# Side-chain preferences of a minibinder against an archaeal ferredoxin

A loop cysteine, the second of an adjacent pair, marked the largely nonpolar site on the target, a zinc-containing ferredoxin from Archaea.

Target sequence: MGIDPDFAKKRQKVGTHAGHDVWGPVEPPTKLGIHGTRVAVDFDICIADGACIEVCPVSVYEWLETPGHPTSNKKADPVRENDCICCLACETACPVQAIKVSPP

Starting 77-residue minibinder: SNGNVKMKMTMKLANGEKVVEVEIPGMTEKQVEKLKDAERKAAKLLAKRMNAEVEVIMEEEHDGEVRKTVMKVPPPN

Co-folded model of the target and the binder:
């Protein structure tokens, strides 16, 4: 289906990466969880399409290598989620609906 | 120029499927330009992916003045 829009109510924060929360469960390399809160990417859904990076007007994302993950060996990491302007273009553009943007 | 712009935007596929409605209050003019560019890029990707025309309807409210823009993004060839 796609990223659970209620992930923050259901998942536990299990760590941080590049200044954003990581929501579990995490069992590398095959389960990497959801990265980010304001701009959340479900790494277990992301297929490294790149549409989100292409459309983001404020460059929220960077590629992160994820060797051994079954859906792709890189993920769009929301390293600058706090720069997001809530345009929702990335949600619209993602072909697998791996992204949820939460307005502040 | 601090956020006194409200923007509503709708994307519709030519086959009748509605994709997105976004309403964002409190935008600056510069942020509006960035948002419009981002939505054009998203519409081009959708038009290609769906092999269908995407119609983008943008309504901007600047201090009570409403501006409406309609853009049609064709599928690539």
């Amino acid at each position: 289906m796609g990223i659970d829009p209620d992930f923050a109510k259901k998942r536990q924060k299990v760590g941080t990466h590049a200044g954003h929360d990581v929501w579990g469960p995490v069992e590398p390399p095959t389960k990497l969880g959801i990265h980010g809160t304001r701009v959340a990417v479900d790494f277990d859904i992301c297929i490294a399409d790149g549409a989100c990076i292409e459309v983001c007007p404020v460059s929220v994302y960077e590629w992160l290598e994820t060797p051994g993950h079954p859906t792709s060996n890189k993920k769009a990491d929301p390293v600058r989620e706090n720069d997001c302007i809530c345009c929702l273009a990335c949600e619209t553009a993602c072909p697998v609906q791996a992204i949820k943007v939460s307005p502040p | 120029s601090n956020g006194n712009v409200k923007m509503k935007m709708t994307m519709k596929l030519a086959n009748g499927e509605k994709v997105v409605e976004v309403e964002i209050p409190g935008m600056t003019e510069k942020q509006v330009e960035k948002l419009k560019d981002a939505e054009r890029k998203a519409a081009k990707l959708l038009a290609k992916r769906m092999n269908a025309e995407v119609e983008v309807i943008m309504e901007e409210e600047h201090d009570g003045e409403v501006r409406k823009t309609v853009m049609k993004v064709p599928p690539p060839n």

The binder's first helix lay across the site, and its second strand met target Leu88. All structures were computed, and each ranking was a prediction drawn from a modelled interface, with nothing measured. Mutated positions always refer to the binder.

## Met for Ile24

Methionine in place of Ile24 left the rank about level with the start. On the second strand, isoleucine had grazed target Ile85, Cys86 and Cys87, whereas methionine settled against Ile85. Binder Lys18 gained contact with target Thr92 while binder Val22 lost target Leu88, possibly an even trade.

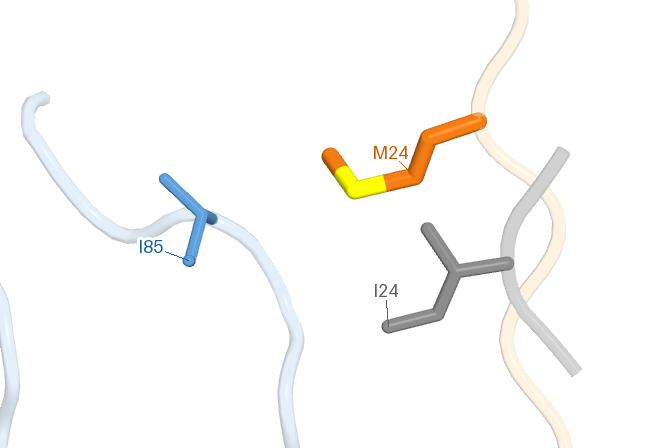
Methionine (orange) in place of Ile24 (gray) near target Ile85 (blue), with the old binder laid onto the new pose. In every panel, a dashed line is a polar contact in that particular model; the description keeps to bonds found in a majority of the models.

## Gly for Ala38

Glycine in place of Ala38 made little difference to the rank. This helix position gave up target Pro57 and only brushed Val55, suggesting that the alanine methyl contributed little.

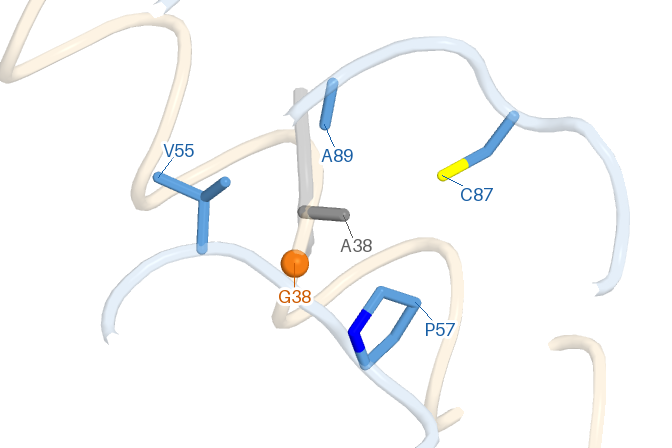
Glycine in place of Ala38, with target Val55, Pro57, Cys87 and Ala89.

## Tyr for Glu39, Ile for Lys41, Val for Arg49

A candidate with tyrosine in place of Glu39, isoleucine in place of Lys41 and valine in place of Arg49 ranked lower. Glu39 had touched target Ala89, and Lys41 target Val55. Arg49 had engaged the target through a salt bridge to Asp49, a hydrogen bond to the Ala93 backbone and packing against Pro95. Valine cannot supply those polar contacts, but no reliable pose emerged to locate the cause.

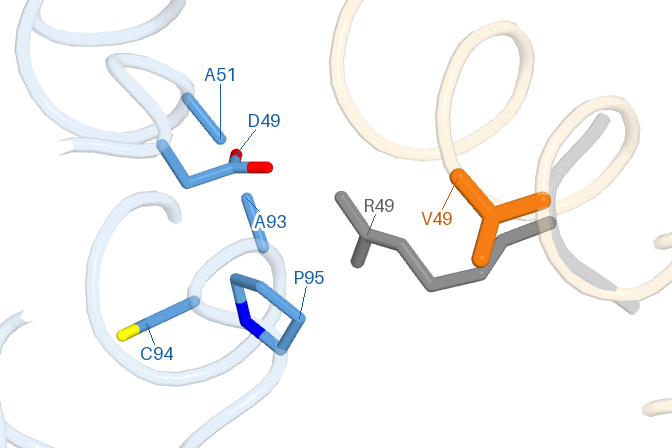
Valine in place of Arg49, overlaid on the earlier pose near target Asp49, Ala93 and Pro95.

## Leu for Ala38, Phe for Leu45, Ser for Leu46

The rank fell far lower with leucine in place of Ala38, phenylalanine in place of Leu45 and serine in place of Leu46. The original helix residues had met target Pro57, Ala51 and Thr92, respectively. Crowding or lost nonpolar contact could have been responsible, though the new pose was uncertain.

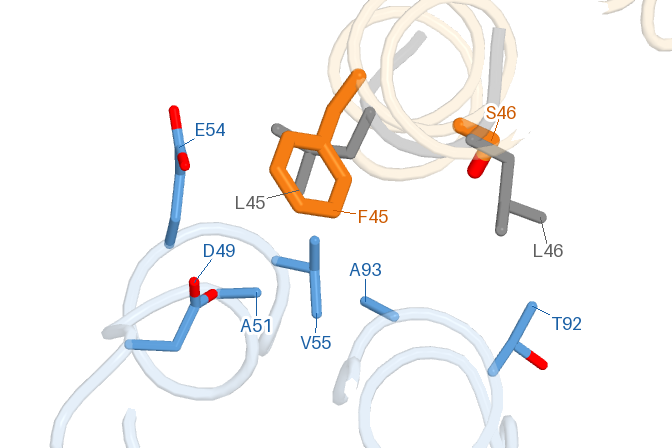
Phenylalanine and serine in place of Leu45 and Leu46, overlaid on the earlier pose near target Ala51 and Thr92.

## Phe for Ala42

Phenylalanine in place of Ala42 ranked lower and yielded no dependable pose. Alanine had sat against target Ala89, where the two helices probably left too little room for a ring.

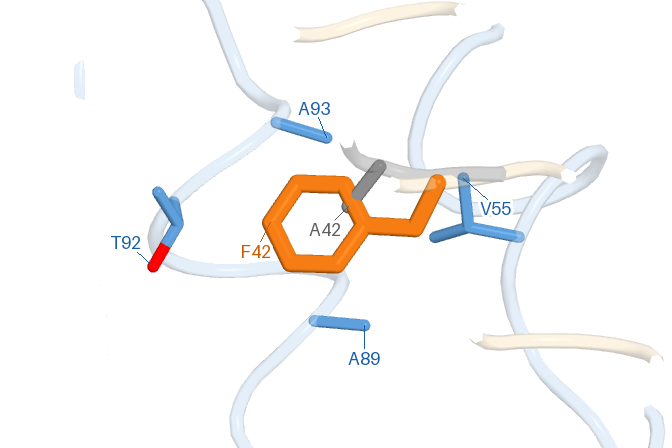
Phenylalanine in place of Ala42, with target Val55, Ala89, Thr92 and Ala93.

## Tyr for Val22

With tyrosine in place of Val22, the rank held steady. The strand's contact moved from target Leu88 to Cys87, apparently an equivalent exchange, and the mutation was not kept.

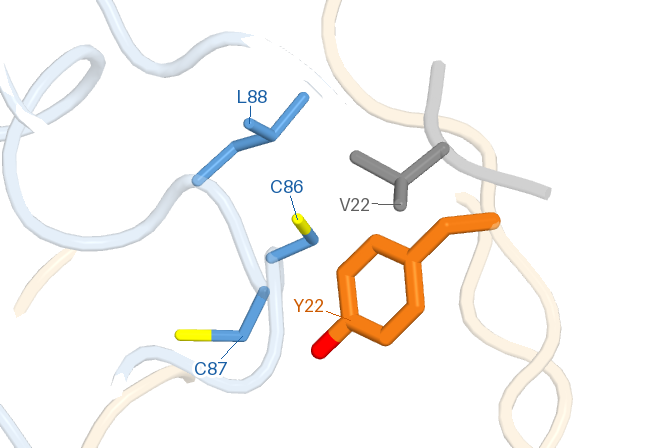
Tyrosine in place of Val22, with target Cys86, Cys87 and Leu88.

## Gln for Glu39

Glutamine in place of Glu39 ranked alongside the working design. Packing against target Ala89 gave way to a hydrogen bond with the Cys87 backbone, a natural partner for an amide, without evident net benefit.

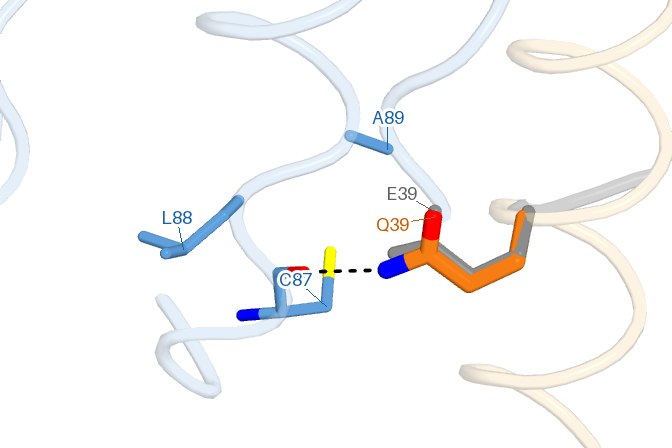
Glutamine in place of Glu39, with target Cys87, Leu88 and Ala89.

## Tyr for Ala42

Tyrosine in place of Ala42 lowered the rank. The candidate could not be placed reliably, but the parallel with phenylalanine suggested that bulk opposite target Ala89 was the difficulty.

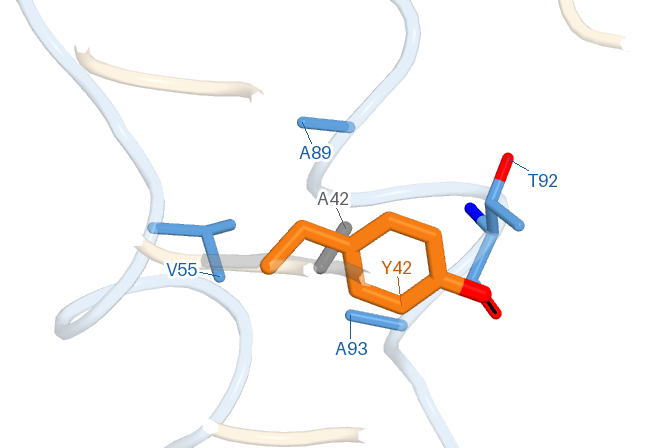
Tyrosine in place of Ala42, with target Val55, Ala89, Thr92 and Ala93.

## Trp for Arg49

The candidate with tryptophan in place of Arg49 ranked lower, its pose unresolved. A rigid, neutral ring presumably could not reproduce arginine's polar contacts with target Asp49 and the Ala93 backbone.

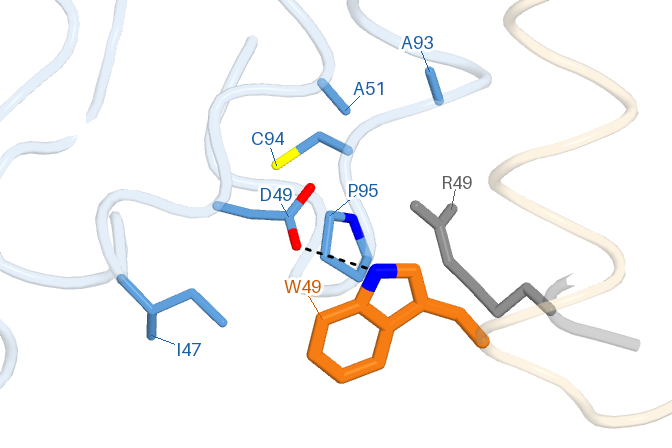
Tryptophan in place of Arg49, with target Asp49, Ala93 and Pro95.

## Lys for Ala38, Phe for Glu39, Lys for Leu45

Lysines in place of Ala38 and Leu45, with phenylalanine in place of Glu39, ranked lower. The replaced residues had rested on target Pro57, Ala51 and Ala89, respectively. Charge may have suited the first two nonpolar partners poorly, but the pose was unreliable and the effects inseparable.

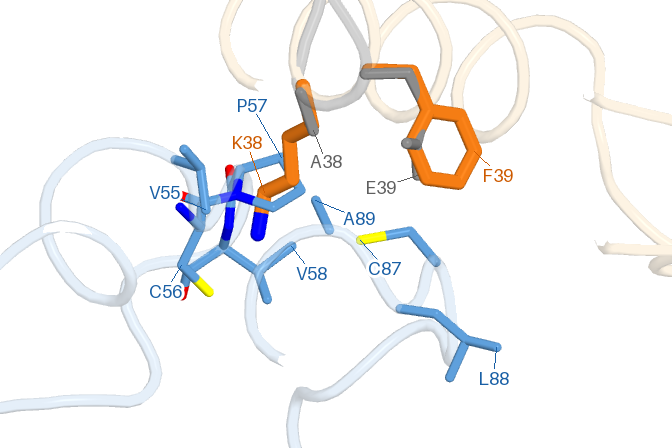
Lysine and phenylalanine in place of Ala38 and Glu39, overlaid on the earlier pose near target Pro57 and Ala89.

## Tyr for Val22, Arg for Glu39, Val for Arg49

A lower rank followed tyrosine in place of Val22, arginine in place of Glu39 and valine in place of Arg49. No trustworthy pose resulted. Since Tyr22 alone had been neutral, suspicion fell on the helix mutations, at positions that had contacted target Ala89, Asp49, Ala93 and Pro95.

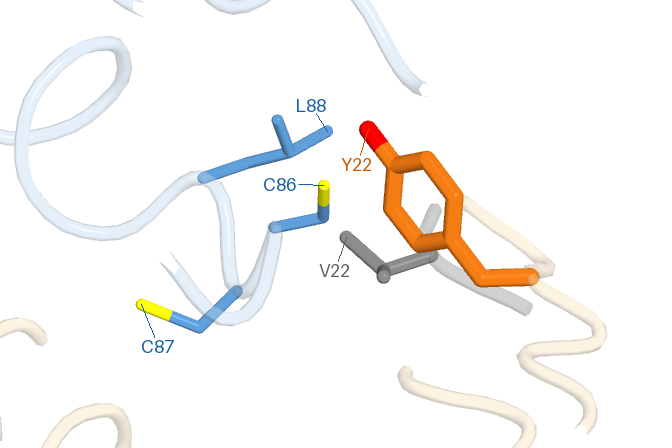
Tyrosine in place of Val22, overlaid on the earlier pose near target Cys86, Cys87 and Leu88.

## Asp for Asn15

Aspartate in place of Asn15 scarcely moved the rank. Neither residue made lasting contact with the target from this loop.

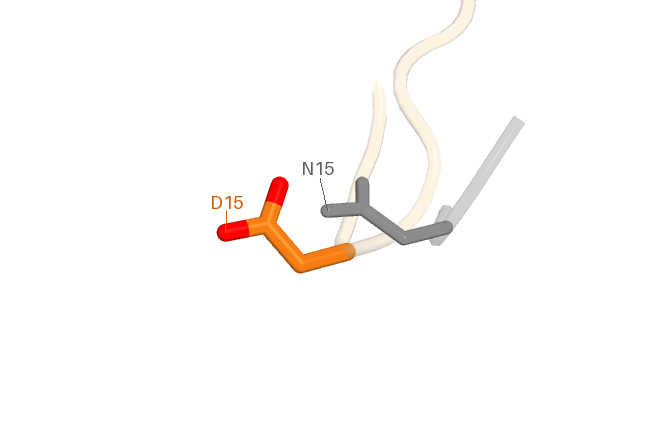
Aspartate in place of Asn15, with no target residue close enough to draw.

## Met for Val22

Methionine in place of Val22 ranked about the same, so the start remained the working design. Like tyrosine, it exchanged target Leu88 for Cys87, suggesting a tolerant position.

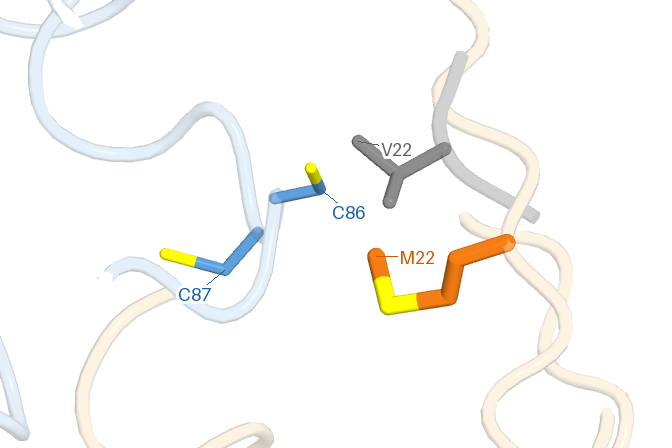
Methionine in place of Val22 near target Cys86 and Cys87, with the old binder laid onto the new pose.

## Ala for Leu35

Alanine in place of Leu35 ranked far higher, and this candidate became the working design. Leucine had pressed against target Cys87, whereas alanine only skimmed Ile85 and Cys87. Nearby on the helix, binder Gln31 gained contact with target Ile85, and binder Lys34 with target Pro57. Removing bulk probably let the helix seat more closely.

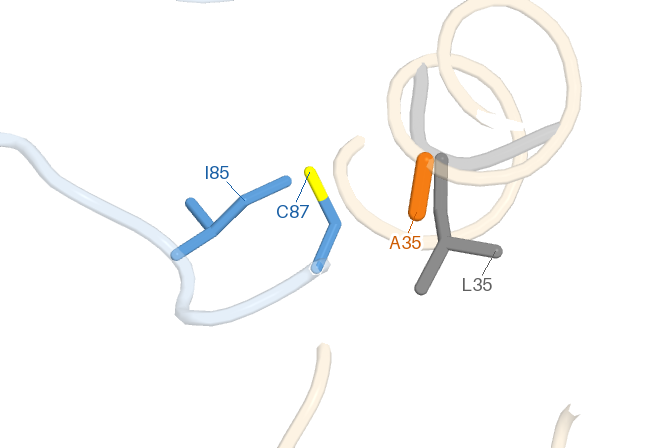
Alanine in place of Leu35, with target Ile85 and Cys87.

## Tyr for Val20, Trp for Ala35, Phe for Arg49

Tyrosine in place of Val20, tryptophan in place of Ala35 and phenylalanine in place of Arg49 together ranked far lower. In the working design, Val20 on the second strand met target Thr92, while Arg49 hydrogen-bonded to the target backbone at Thr92 and Ala93. Renewed bulk at position 35 and loss of those bonds were plausible causes, although the pose was uncertain.

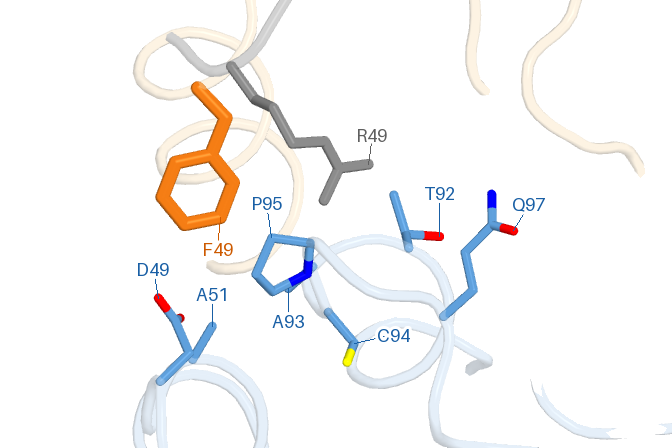
Phenylalanine in place of Arg49, with target Thr92, Ala93 and Pro95.

## Tyr for Val22, Lys for Ile24, Arg for Lys34

Tyrosine in place of Val22, lysine in place of Ile24 and arginine in place of Lys34 ranked higher, and all were carried forward. Tyr22 kept valine's contact with target Leu88 and added Cys87. Lys24 touched target Cys86, where isoleucine had covered both cysteines, and Arg34 retained target Pro57. The ring's broader coverage may have helped, but no single mutation could be credited.

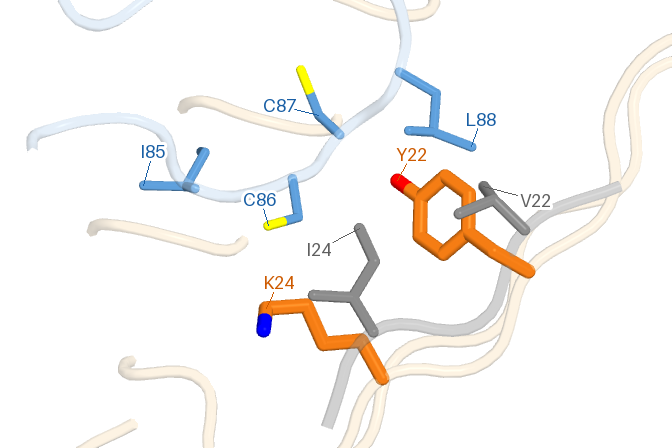
Tyrosine and lysine in place of Val22 and Ile24, with target Ile85 through Leu88.

## Ile for Val20, Lys for Glu39, Met for Lys41

With isoleucine in place of Val20, lysine in place of Glu39 and methionine in place of Lys41, the candidate ranked far lower. Val20 had met target Leu88 and Thr92, Glu39 had grazed target Cys87 through Ala89, and Lys41 had lain against target Val55. Without a dependable new pose, these contacts did not explain the drop.

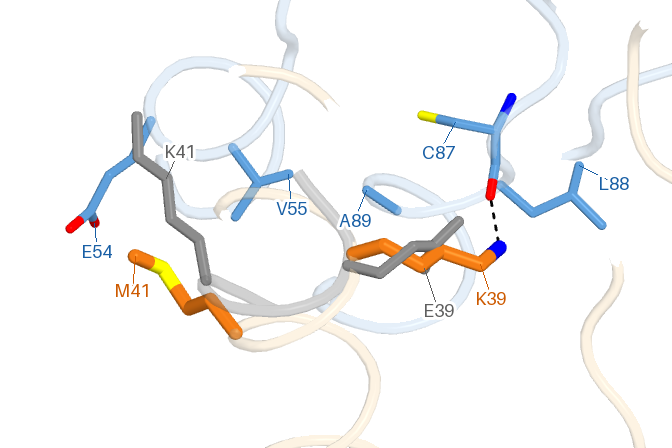
Lysine and methionine in place of Glu39 and Lys41, with target Val55, Cys87, Leu88 and Ala89.

## The final design and the target's preferences

The best design ranked far higher than the start and had a confidently predicted interface. It combined alanine in place of Leu35 with the later Tyr22, Lys24 and Arg34.

Final sequence: SNGNVKMKMTMKLANGEKVVEYEKPGMTEKQVERAKDAERKAAKLLAKRMNAEVEVIMEEEHDGEVRKTVMKVPPPN

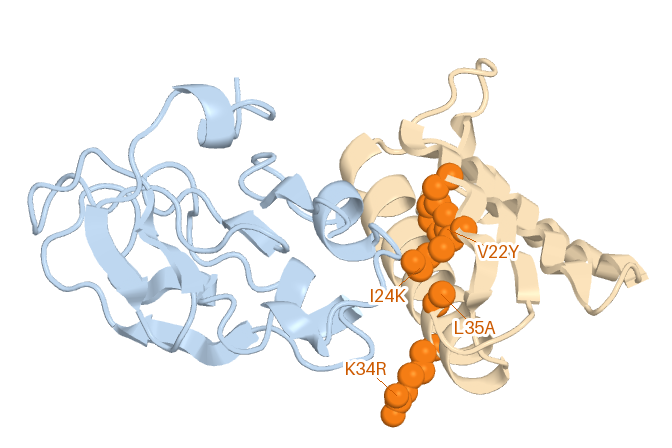
The final complex, with the target pale blue, the binder pale orange and the mutated side chains as orange spheres.

The predictions favored a close-fitting helix with small residues facing the target, most clearly alanine at 35 and 42, with alanine or glycine at 38. Longer side chains packed around them: Gln31, Arg34, Lys41 and Leu45 met target Ile85, Pro57, Val55 and the Ala51/Glu54 pair, respectively. Arginine was preferred at 49, where it hydrogen-bonded to the target backbone and touched Pro95, even without its initial salt bridge. On the strands, Met11 and Val20 offered nonpolar surface to target Thr92, while Tyr22 and Lys24, favored together with Arg34, covered target Cys86 through Leu88.

The clearest features to avoid, by these predictions, were leucine at 35, aromatic rings at 42 and tryptophan at 49. Other unfavorable mutations, including lysines opposite the nonpolar surface, appeared only in combinations and remained individually uncertain.